# Side-chain changes in a minibinder against a heme-binding protein

Target, a heme-binding protein: MTDVTRTASVSTITAEFAQELVVRAVEAATANGKPMVITVCDREGTLKAFVRMDGAPLLSVQISQDKAYTAVAFGIPTDQWHEFIKDDEPLRIGIPHTPRLVTFGGGYPLVVDGEIVGGIGVSGGHYNDDMVVAQGALRAVGLAD

Starting minibinder, 66 residues: GLAEQMERYKQELLALARRAYRQALAEGMFEDEAEMRRELAGSEERVREFMAEQNEANQEEQRRRQ

The two are predicted to dock like this:
Amino acid sequence: MTDVTRTASVSTITAEFAQELVVRAVEAATANGKPMVITVCDREGTLKAFVRMDGAPLLSVQISQDKAYTAVAFGIPTDQWHEFIKDDEPLRIGIPHTPRLVTFGGGYPLVVDGEIVGGIGVSGGHYNDDMVVAQGALRAVGLAD
Amino acid sequence: GLAEQMERYKQELLALARRAYRQALAEGMFEDEAEMRRELAGSEERVREFMAEQNEANQEEQRRRQ
């Protein structure tokens, strides 16, 4: 008989930190002058904290969540996808068919204490503005320069 | 830890790439399976390089935060 370990412990973002990230992202979006939708998901891609700022576009509600999900599902910022796939035609054509996968900027994995513990997604403007806001939130909590 | 997470992410991306190439073959993007497999091998190498770069970027950011 083989003994099988029946449980695992993993680190995931706390609700308090997820809400702090949302607050910092709202502050960054206000400073950037554009209302955004901000999602923080946990290690498993499940919604942990969320806000739709007044005036933020309806479509950004789902896109923000999908950016956070994509970032934690692959552990890479969502803006890195395009440069990786653009010259690989089967990937360029096929990868966007993956459900929920977003291949443009505004999503970032959250790295804390040597683990990816969740993801943040920002949507509401051009993806460059979405990236500025997300990075501003990360800087505010010490997860980016 | 992060190294184990990034290894798992790499395997998932390789699996995704393989599915994309098999679908491309089925849709007629390649003359035959041998051609598809040769190009897929190159794509898999690029996946490994890309994920190594992302792993290094994540580890470097962690070191700067400590």

The starting binder laid two helices across the target. In the middle of the site, binder Tyr9, Leu13, Leu16, Val47, Phe50 and Met51 covered a hydrophobic surface formed by target Phe74, Ile76, Trp81, Phe84 and Ile95. On one side, the region around the binder's connecting loop met target Asp88, Pro90 and Leu91. On the other, the binder's two ends reached target Gly114, Ile116 and the tail ending in Asp145.

All structures and outcomes here are model predictions, and experiments might show different effects on binding. Each variant was made from, and compared with, the best design so far, called the incumbent.

## 1. Y9V/F50V

Y9V/F50V scored far below the starting design. In the first helix, binder Tyr9 had hydrogen-bonded to the backbone of target Val72 and lain against Ala73, Phe74, Gly75 and Ile116. In the second, binder Phe50 had covered target Ile76, Gln80 and Phe84. With both rings replaced by valine, no reliable complex was predicted, and the loss could not be assigned to either change.

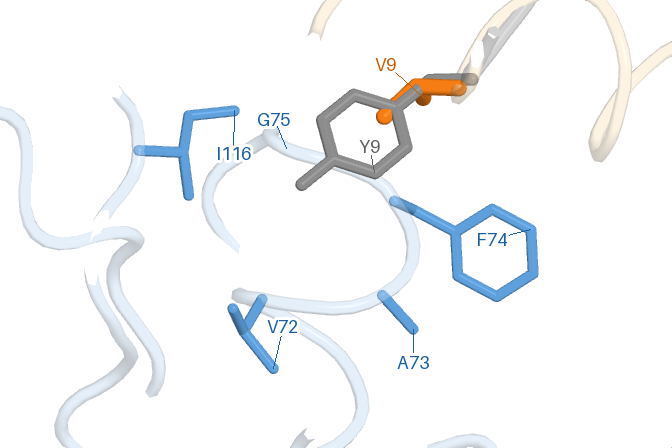
Y9V, with the old side chain in gray, the new one in orange and target Val72, Ala73, Phe74, Gly75 and Ile116 in blue. In every panel, a dashed line is a polar contact in that particular model; some don't hold up in repeat predictions, and the text doesn't count them.

## 2. F50L

F50L alone was predicted to be severely damaging. The binder could no longer be placed with confidence, so the leucine's contacts were unknown. Since leucine is also hydrophobic, the surface between target Ile76 and Phe84 probably needed something more specific, such as the breadth and flat face of an aromatic ring.

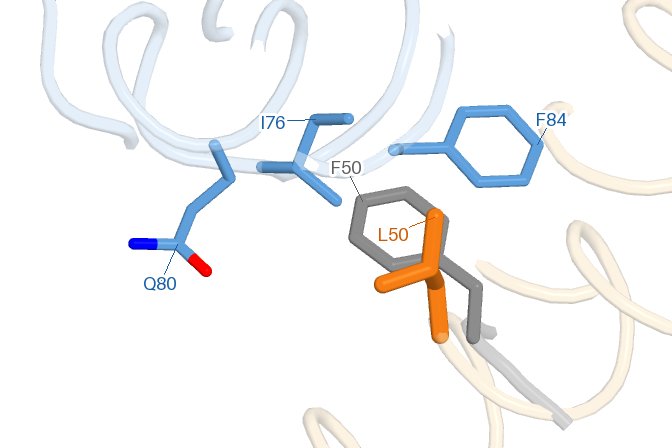
F50L laid onto the incumbent's pose, beside target Ile76, Gln80 and Phe84.

## 3. Y9R/M51F

Y9R/M51F brought a large predicted loss, with no dependable binding mode. Arginine introduced a charge where the binder's tyrosine had met the largely nonpolar surface around target Phe74, and phenylalanine replaced a flexible methionine that had touched target Ile76. Either a poorly solvated charge or a rigid, crowded ring could have been responsible.

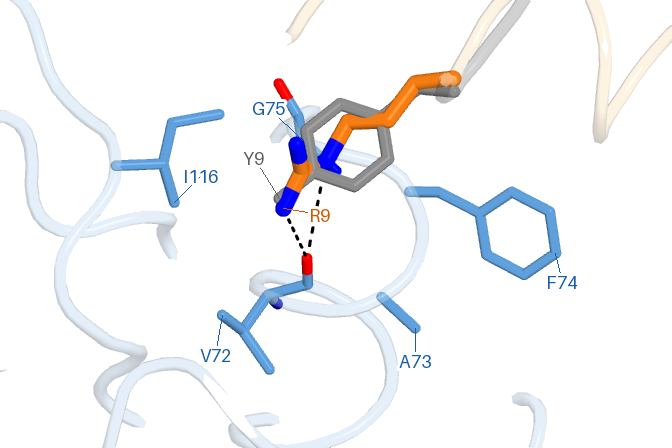
Y9R near target Val72, Ala73, Phe74, Gly75 and Ile116.

## 4. L2Q/Y9F

The L2Q/Y9F variant scored below the starting design. Binder Phe9 retained most of the tyrosine's packing but had no hydroxyl to offer target Val72. Binder Gln2 touched target Gly114, lacking both the backbone hydrogen bond that leucine had made there and its contact with target Ile116. Farther away, binder Met51 left target Ile76, and binder Gln54 lost its hydrogen bond to target Gln80. The cost may have been spread over several of these contacts.

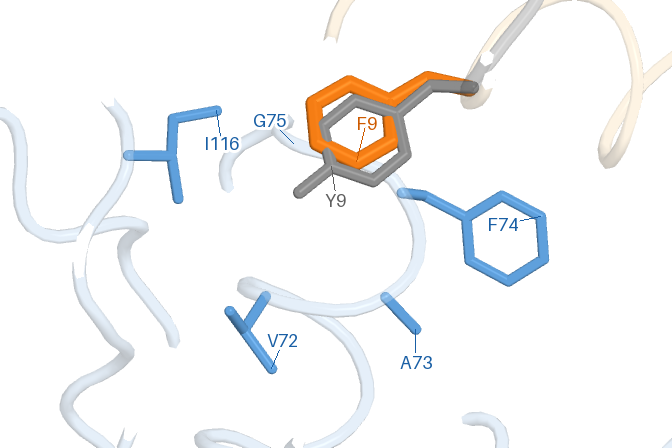
Y9F beside target Val72 through Gly75 and Ile116.

## 5. Y9A

Y9A was predicted to be advantageous, and this variant became the incumbent. Alanine touched only target Phe74, giving up the tyrosine's hydrogen bond and wider packing. Meanwhile, binder Met6 gained contact with target Gly75, and binder Gln54 packed against target Gln80. A small side chain may have let the helices settle more favorably. The ring was evidently dispensable, so the earlier losses more likely came from the particular replacements or their accompanying changes.

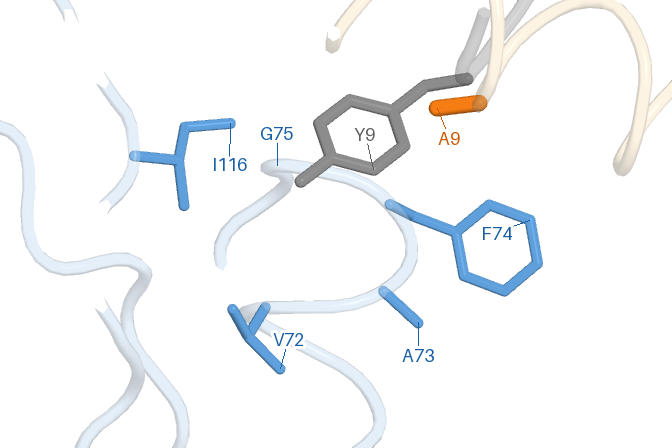
Y9A with target Val72, Ala73, Phe74, Gly75 and Ile116.

## 6. Y21F/F50V

Y21F/F50V scored far below the new incumbent and yielded no trustworthy complex. Binder Tyr21 lost the hydroxyl that had bonded to target Asp88, while position 50 again lost the ring that had met target Ile76 and Phe84. Given the F50L result, the valine might have been enough to explain this, leaving the hydroxyl's importance unresolved.

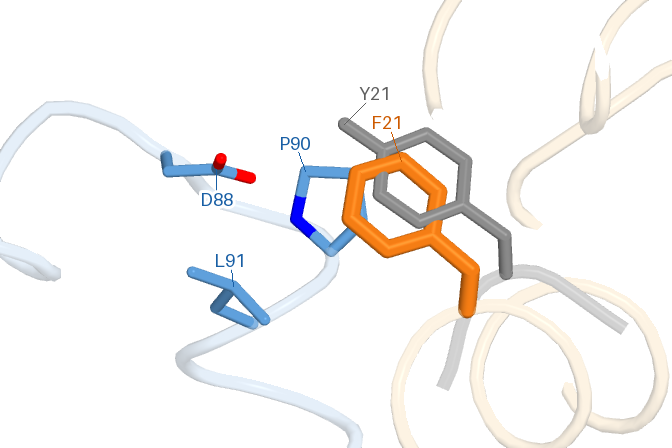
Y21F beside target Asp88, Pro90 and Leu91.

## 7. A20D/E61I

A20D/E61I gave a predicted gain, and both changes were carried forward. In the first helix, binder Ala20 had touched only target Leu91. Aspartate also reached target Pro90 and Gly94 and hydrogen-bonded to the backbone of Ile95, a natural role for a carboxylate. Next door, binder Arg19 gained hydrogen bonds to target Gly94 and Thr98.

In the second helix, binder Glu61 had sat close to the like charge of target Asp145. Isoleucine only grazed target Val111 and Leu143, so any benefit there probably came from relieving repulsion. Neither change was tested alone.

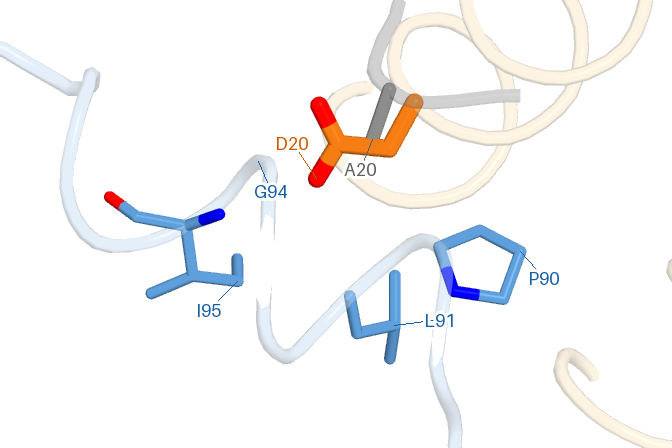
A20D among target Pro90, Leu91, Gly94 and Ile95.

## 8. E12A/R65Q

E12A/R65Q scored above the incumbent and replaced it. Near the binder's C terminus, Arg65 had rested against target Gly142 and Leu143. Glutamine instead hydrogen-bonded to the backbone of target Val111 and Asp113, and binder Ile61 now packed against Val111. An amide can both donate and accept hydrogen bonds, which suits exposed backbone. Binder position 12 made only marginal contact with target Phe74 before and after, although alanine could have contributed by favoring the helix.

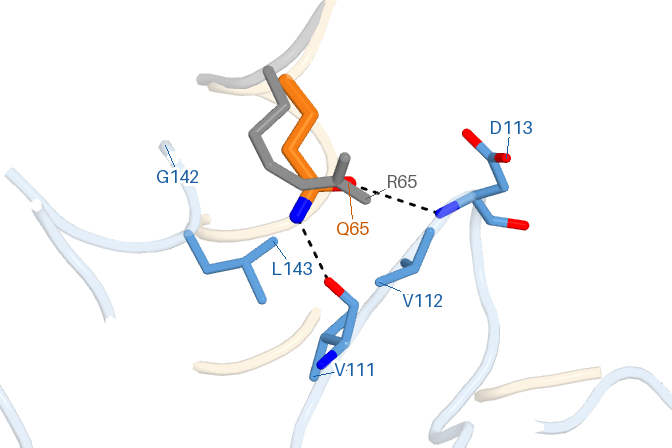
R65Q with target Val111, Val112, Asp113, Gly142 and Leu143.

## 9. L2S

L2S led to a predicted loss. At the start of the first helix, serine preserved the backbone-to-backbone hydrogen bond with target Gly114 but lost leucine's packing against target Ile116. A new contact between binder Gln62 and target Asp113 did not compensate. As in the variant containing L2Q, a polar side chain seemed a poor substitute for this hydrophobic contact.

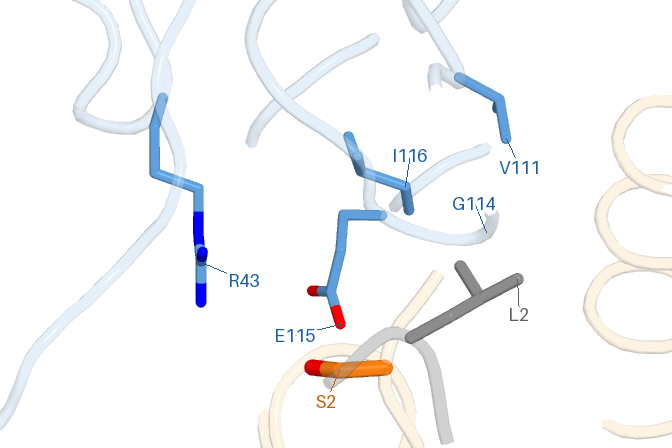
L2S near target Arg43, Val111, Gly114, Glu115 and Ile116.

## 10. R19V/Q65G

R19V/Q65G was predicted to be highly damaging, and the binder's placement became uncertain. Binder Arg19 had bonded to target Gly94 and Thr98, and binder Gln65 to target Val111 and Asp113. Neither replacement could make side-chain hydrogen bonds, and both are poorer helix formers. The variant may therefore have loosened both ends of the interface at once.

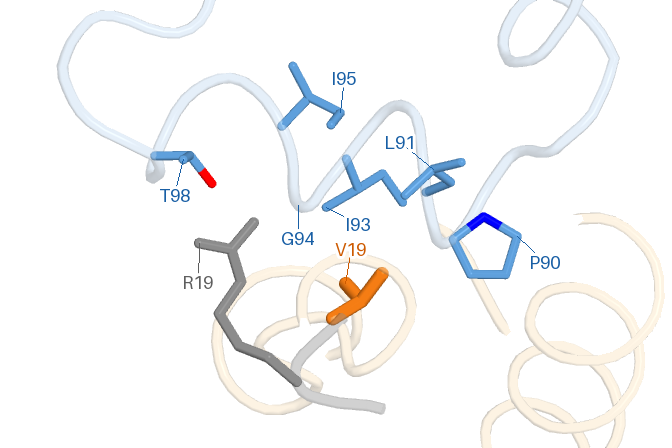
R19V near target Pro90, Leu91, Ile93, Gly94, Ile95 and Thr98.

## 11. L13E/R46K

A large predicted loss followed L13E/R46K, with no convincing bound arrangement. Binder Leu13 had sat against target Trp81 and Phe84, an aromatic surface where burying a carboxylate should be costly. Binder Arg46 had formed a salt bridge with target Asp88, which lysine could in principle maintain. Chemistry made the glutamate the likelier cause, but the pair did not separate them.

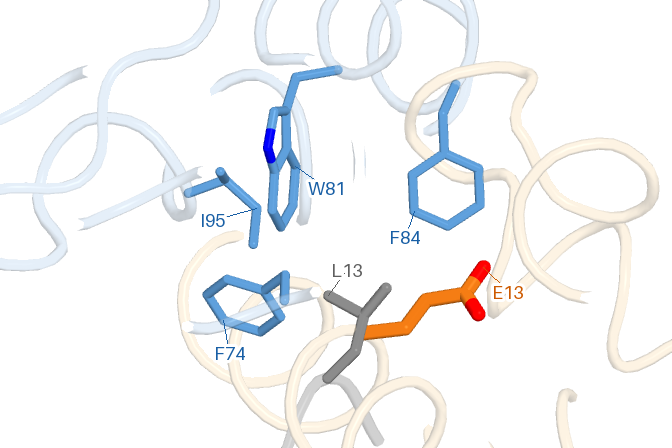
L13E laid onto the incumbent's pose, with target Phe74, Trp81, Phe84 and Ile95.

## 12. L16K/Y21F

L16K/Y21F scored far below the incumbent. Binder Leu16 had contacted target Phe74, Ile95 and Thr98. Lysine left Phe74 and hydrogen-bonded to target Gly94 and Thr98, while binder Arg19 lost its bonds to those same residues. Binder Phe21 kept the tyrosine's packing but not its hydrogen bond to target Asp88. The lysine's new bonds thus appeared merely to replace existing ones, while a hydrophobic contact and a polar anchor disappeared.

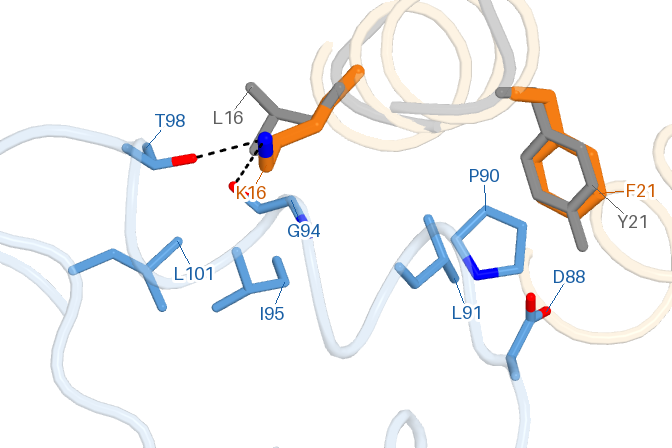
L16K/Y21F with target Asp88, Pro90, Leu91, Gly94, Ile95, Thr98 and Leu101.

## 13. R19V/Q54I

For R19V/Q54I the predicted loss was large, and the complex was too uncertain to interpret. Valine again removed the binder side chain that had bonded to target Gly94 and Thr98. Binder Gln54 had lain against target Ile76 and hydrogen-bonded to target Gln80. Isoleucine could plausibly have served the nonpolar half of that role, but not the polar half.

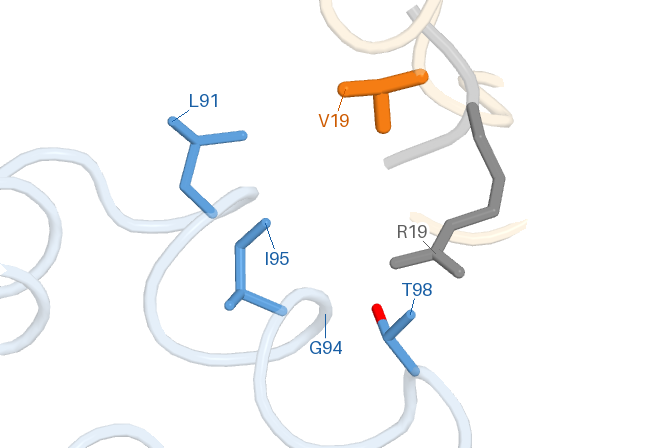
R19V laid onto the incumbent's pose, near target Leu91, Gly94, Ile95 and Thr98.

## 14. V47W/Q54I

V47W/Q54I was predicted to be strongly damaging and gave no reliable placement. Binder Val47 had fitted against target Phe84, where a much larger indole may have had no room. The bond from binder Gln54 to target Gln80 was also ruled out. Both variants containing Q54I fared badly, but each carried another plausible cause.

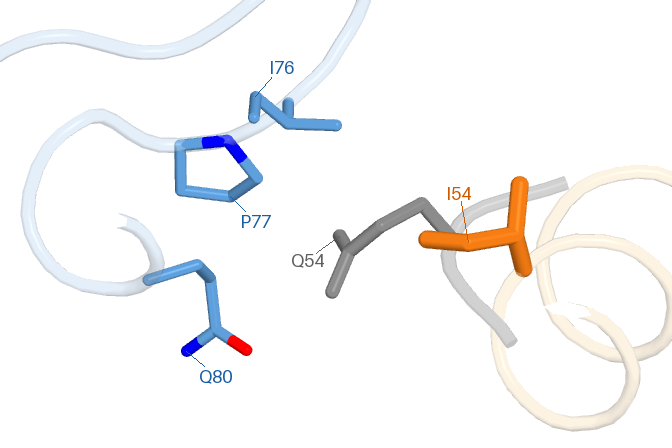
Q54I laid onto the incumbent's pose, beside target Ile76, Pro77 and Gln80.

## 15. M6W/A9Y

M6W/A9Y scored far below the incumbent. Binder Met6 and Ala9, a helical turn apart, had touched target Gly75 and Phe74 respectively, and their replacements could not be positioned with confidence. Tyrosine had been accommodated in the starting design, so the tryptophan, or the crowding of two large rings over this stretch, was a reasonable suspect.

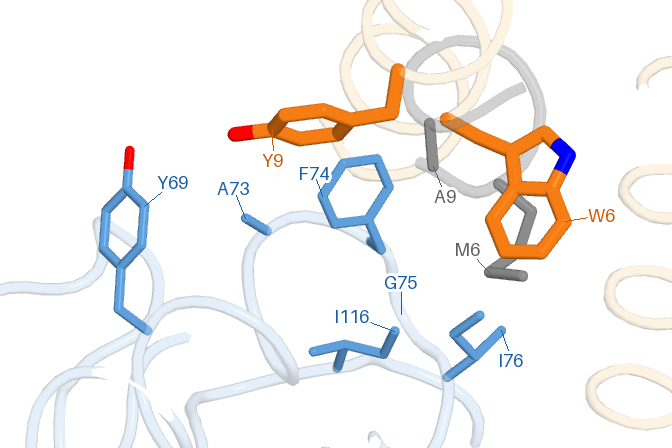
M6W/A9Y near target Tyr69, Ala73, Phe74, Gly75, Ile76 and Ile116.

## 16. F50Y/M51I

F50Y/M51I produced a large predicted loss and no well-defined complex. Tyrosine kept the ring that had covered target Ile76, Gln80 and Phe84, but added a hydroxyl that may have lacked space or a partner. Isoleucine put a branched side chain where binder Met51 had met target Ile76. Either change could have disturbed a close fit.

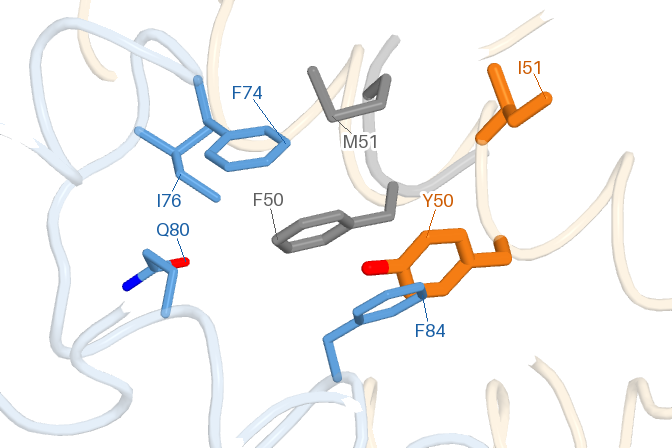
F50Y/M51I laid onto the incumbent's pose, with target Phe74, Ile76, Gln80 and Phe84.

## 17. R64T

R64T was predicted to be tolerated, scoring about level with the incumbent, which was retained. Binder Arg64 had formed a salt bridge with target Asp145, whereas threonine scarcely reached it. Elsewhere, binder Met29 regained a contact with target Ile93. The salt bridge probably contributed little, as is common for charge pairs at an interface's edge.

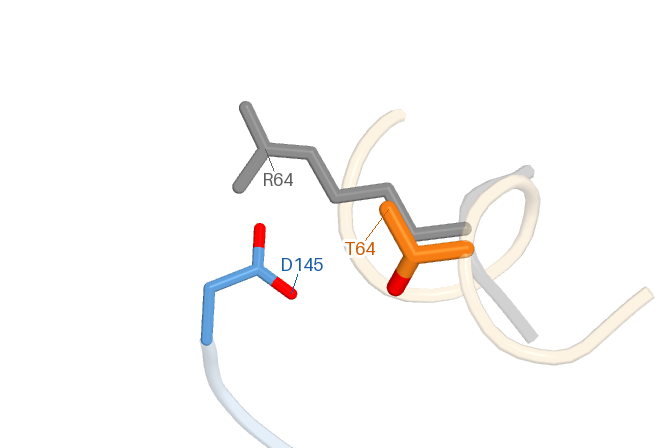
R64T beside target Asp145.

## The best design and what the target wants

The best design was variant 8, which carried Y9A/E12A/A20D/E61I/R65Q and scored far above the start, with a confidently predicted interface.

Final sequence: GLAEQMERAKQALLALARRDYRQALAEGMFEDEAEMRRELAGSEERVREFMAEQNEANQEIQRRQQ

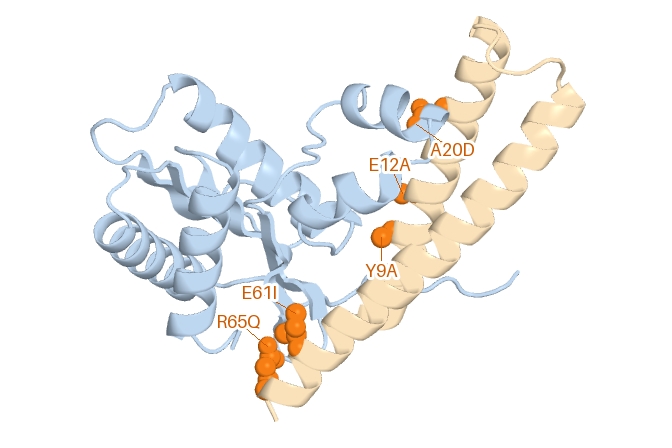
The final complex, with the target in pale blue, the binder in pale orange and the side chains that differ from the start as orange spheres.

The predictions favored a closely fitted hydrophobic center, with binder Leu13, Leu16, Val47, Phe50 and Met51 over target Phe74, Ile76, Trp81, Phe84 and Ile95. Single changes gave the clearest preferences in the binder: phenylalanine over leucine at position 50, alanine over tyrosine at 9, and leucine over serine at 2, facing target Ile116.

Around that center, they favored hydrogen-bonding side chains: binder Arg19 and Asp20 for target Gly94, Ile95 and Thr98, binder Tyr21 for target Asp88, binder Gln54 for target Gln80, and binder Gln65 for the target backbone at Val111 and Asp113. These assignments came from paired changes and were less certain. The salt bridge from binder position 64 appeared optional.

With the same caution, the predictions argued against charges at binder positions 13 and 16, bulky rings at 6 and 47, and an acidic residue at 61 beside target Asp145.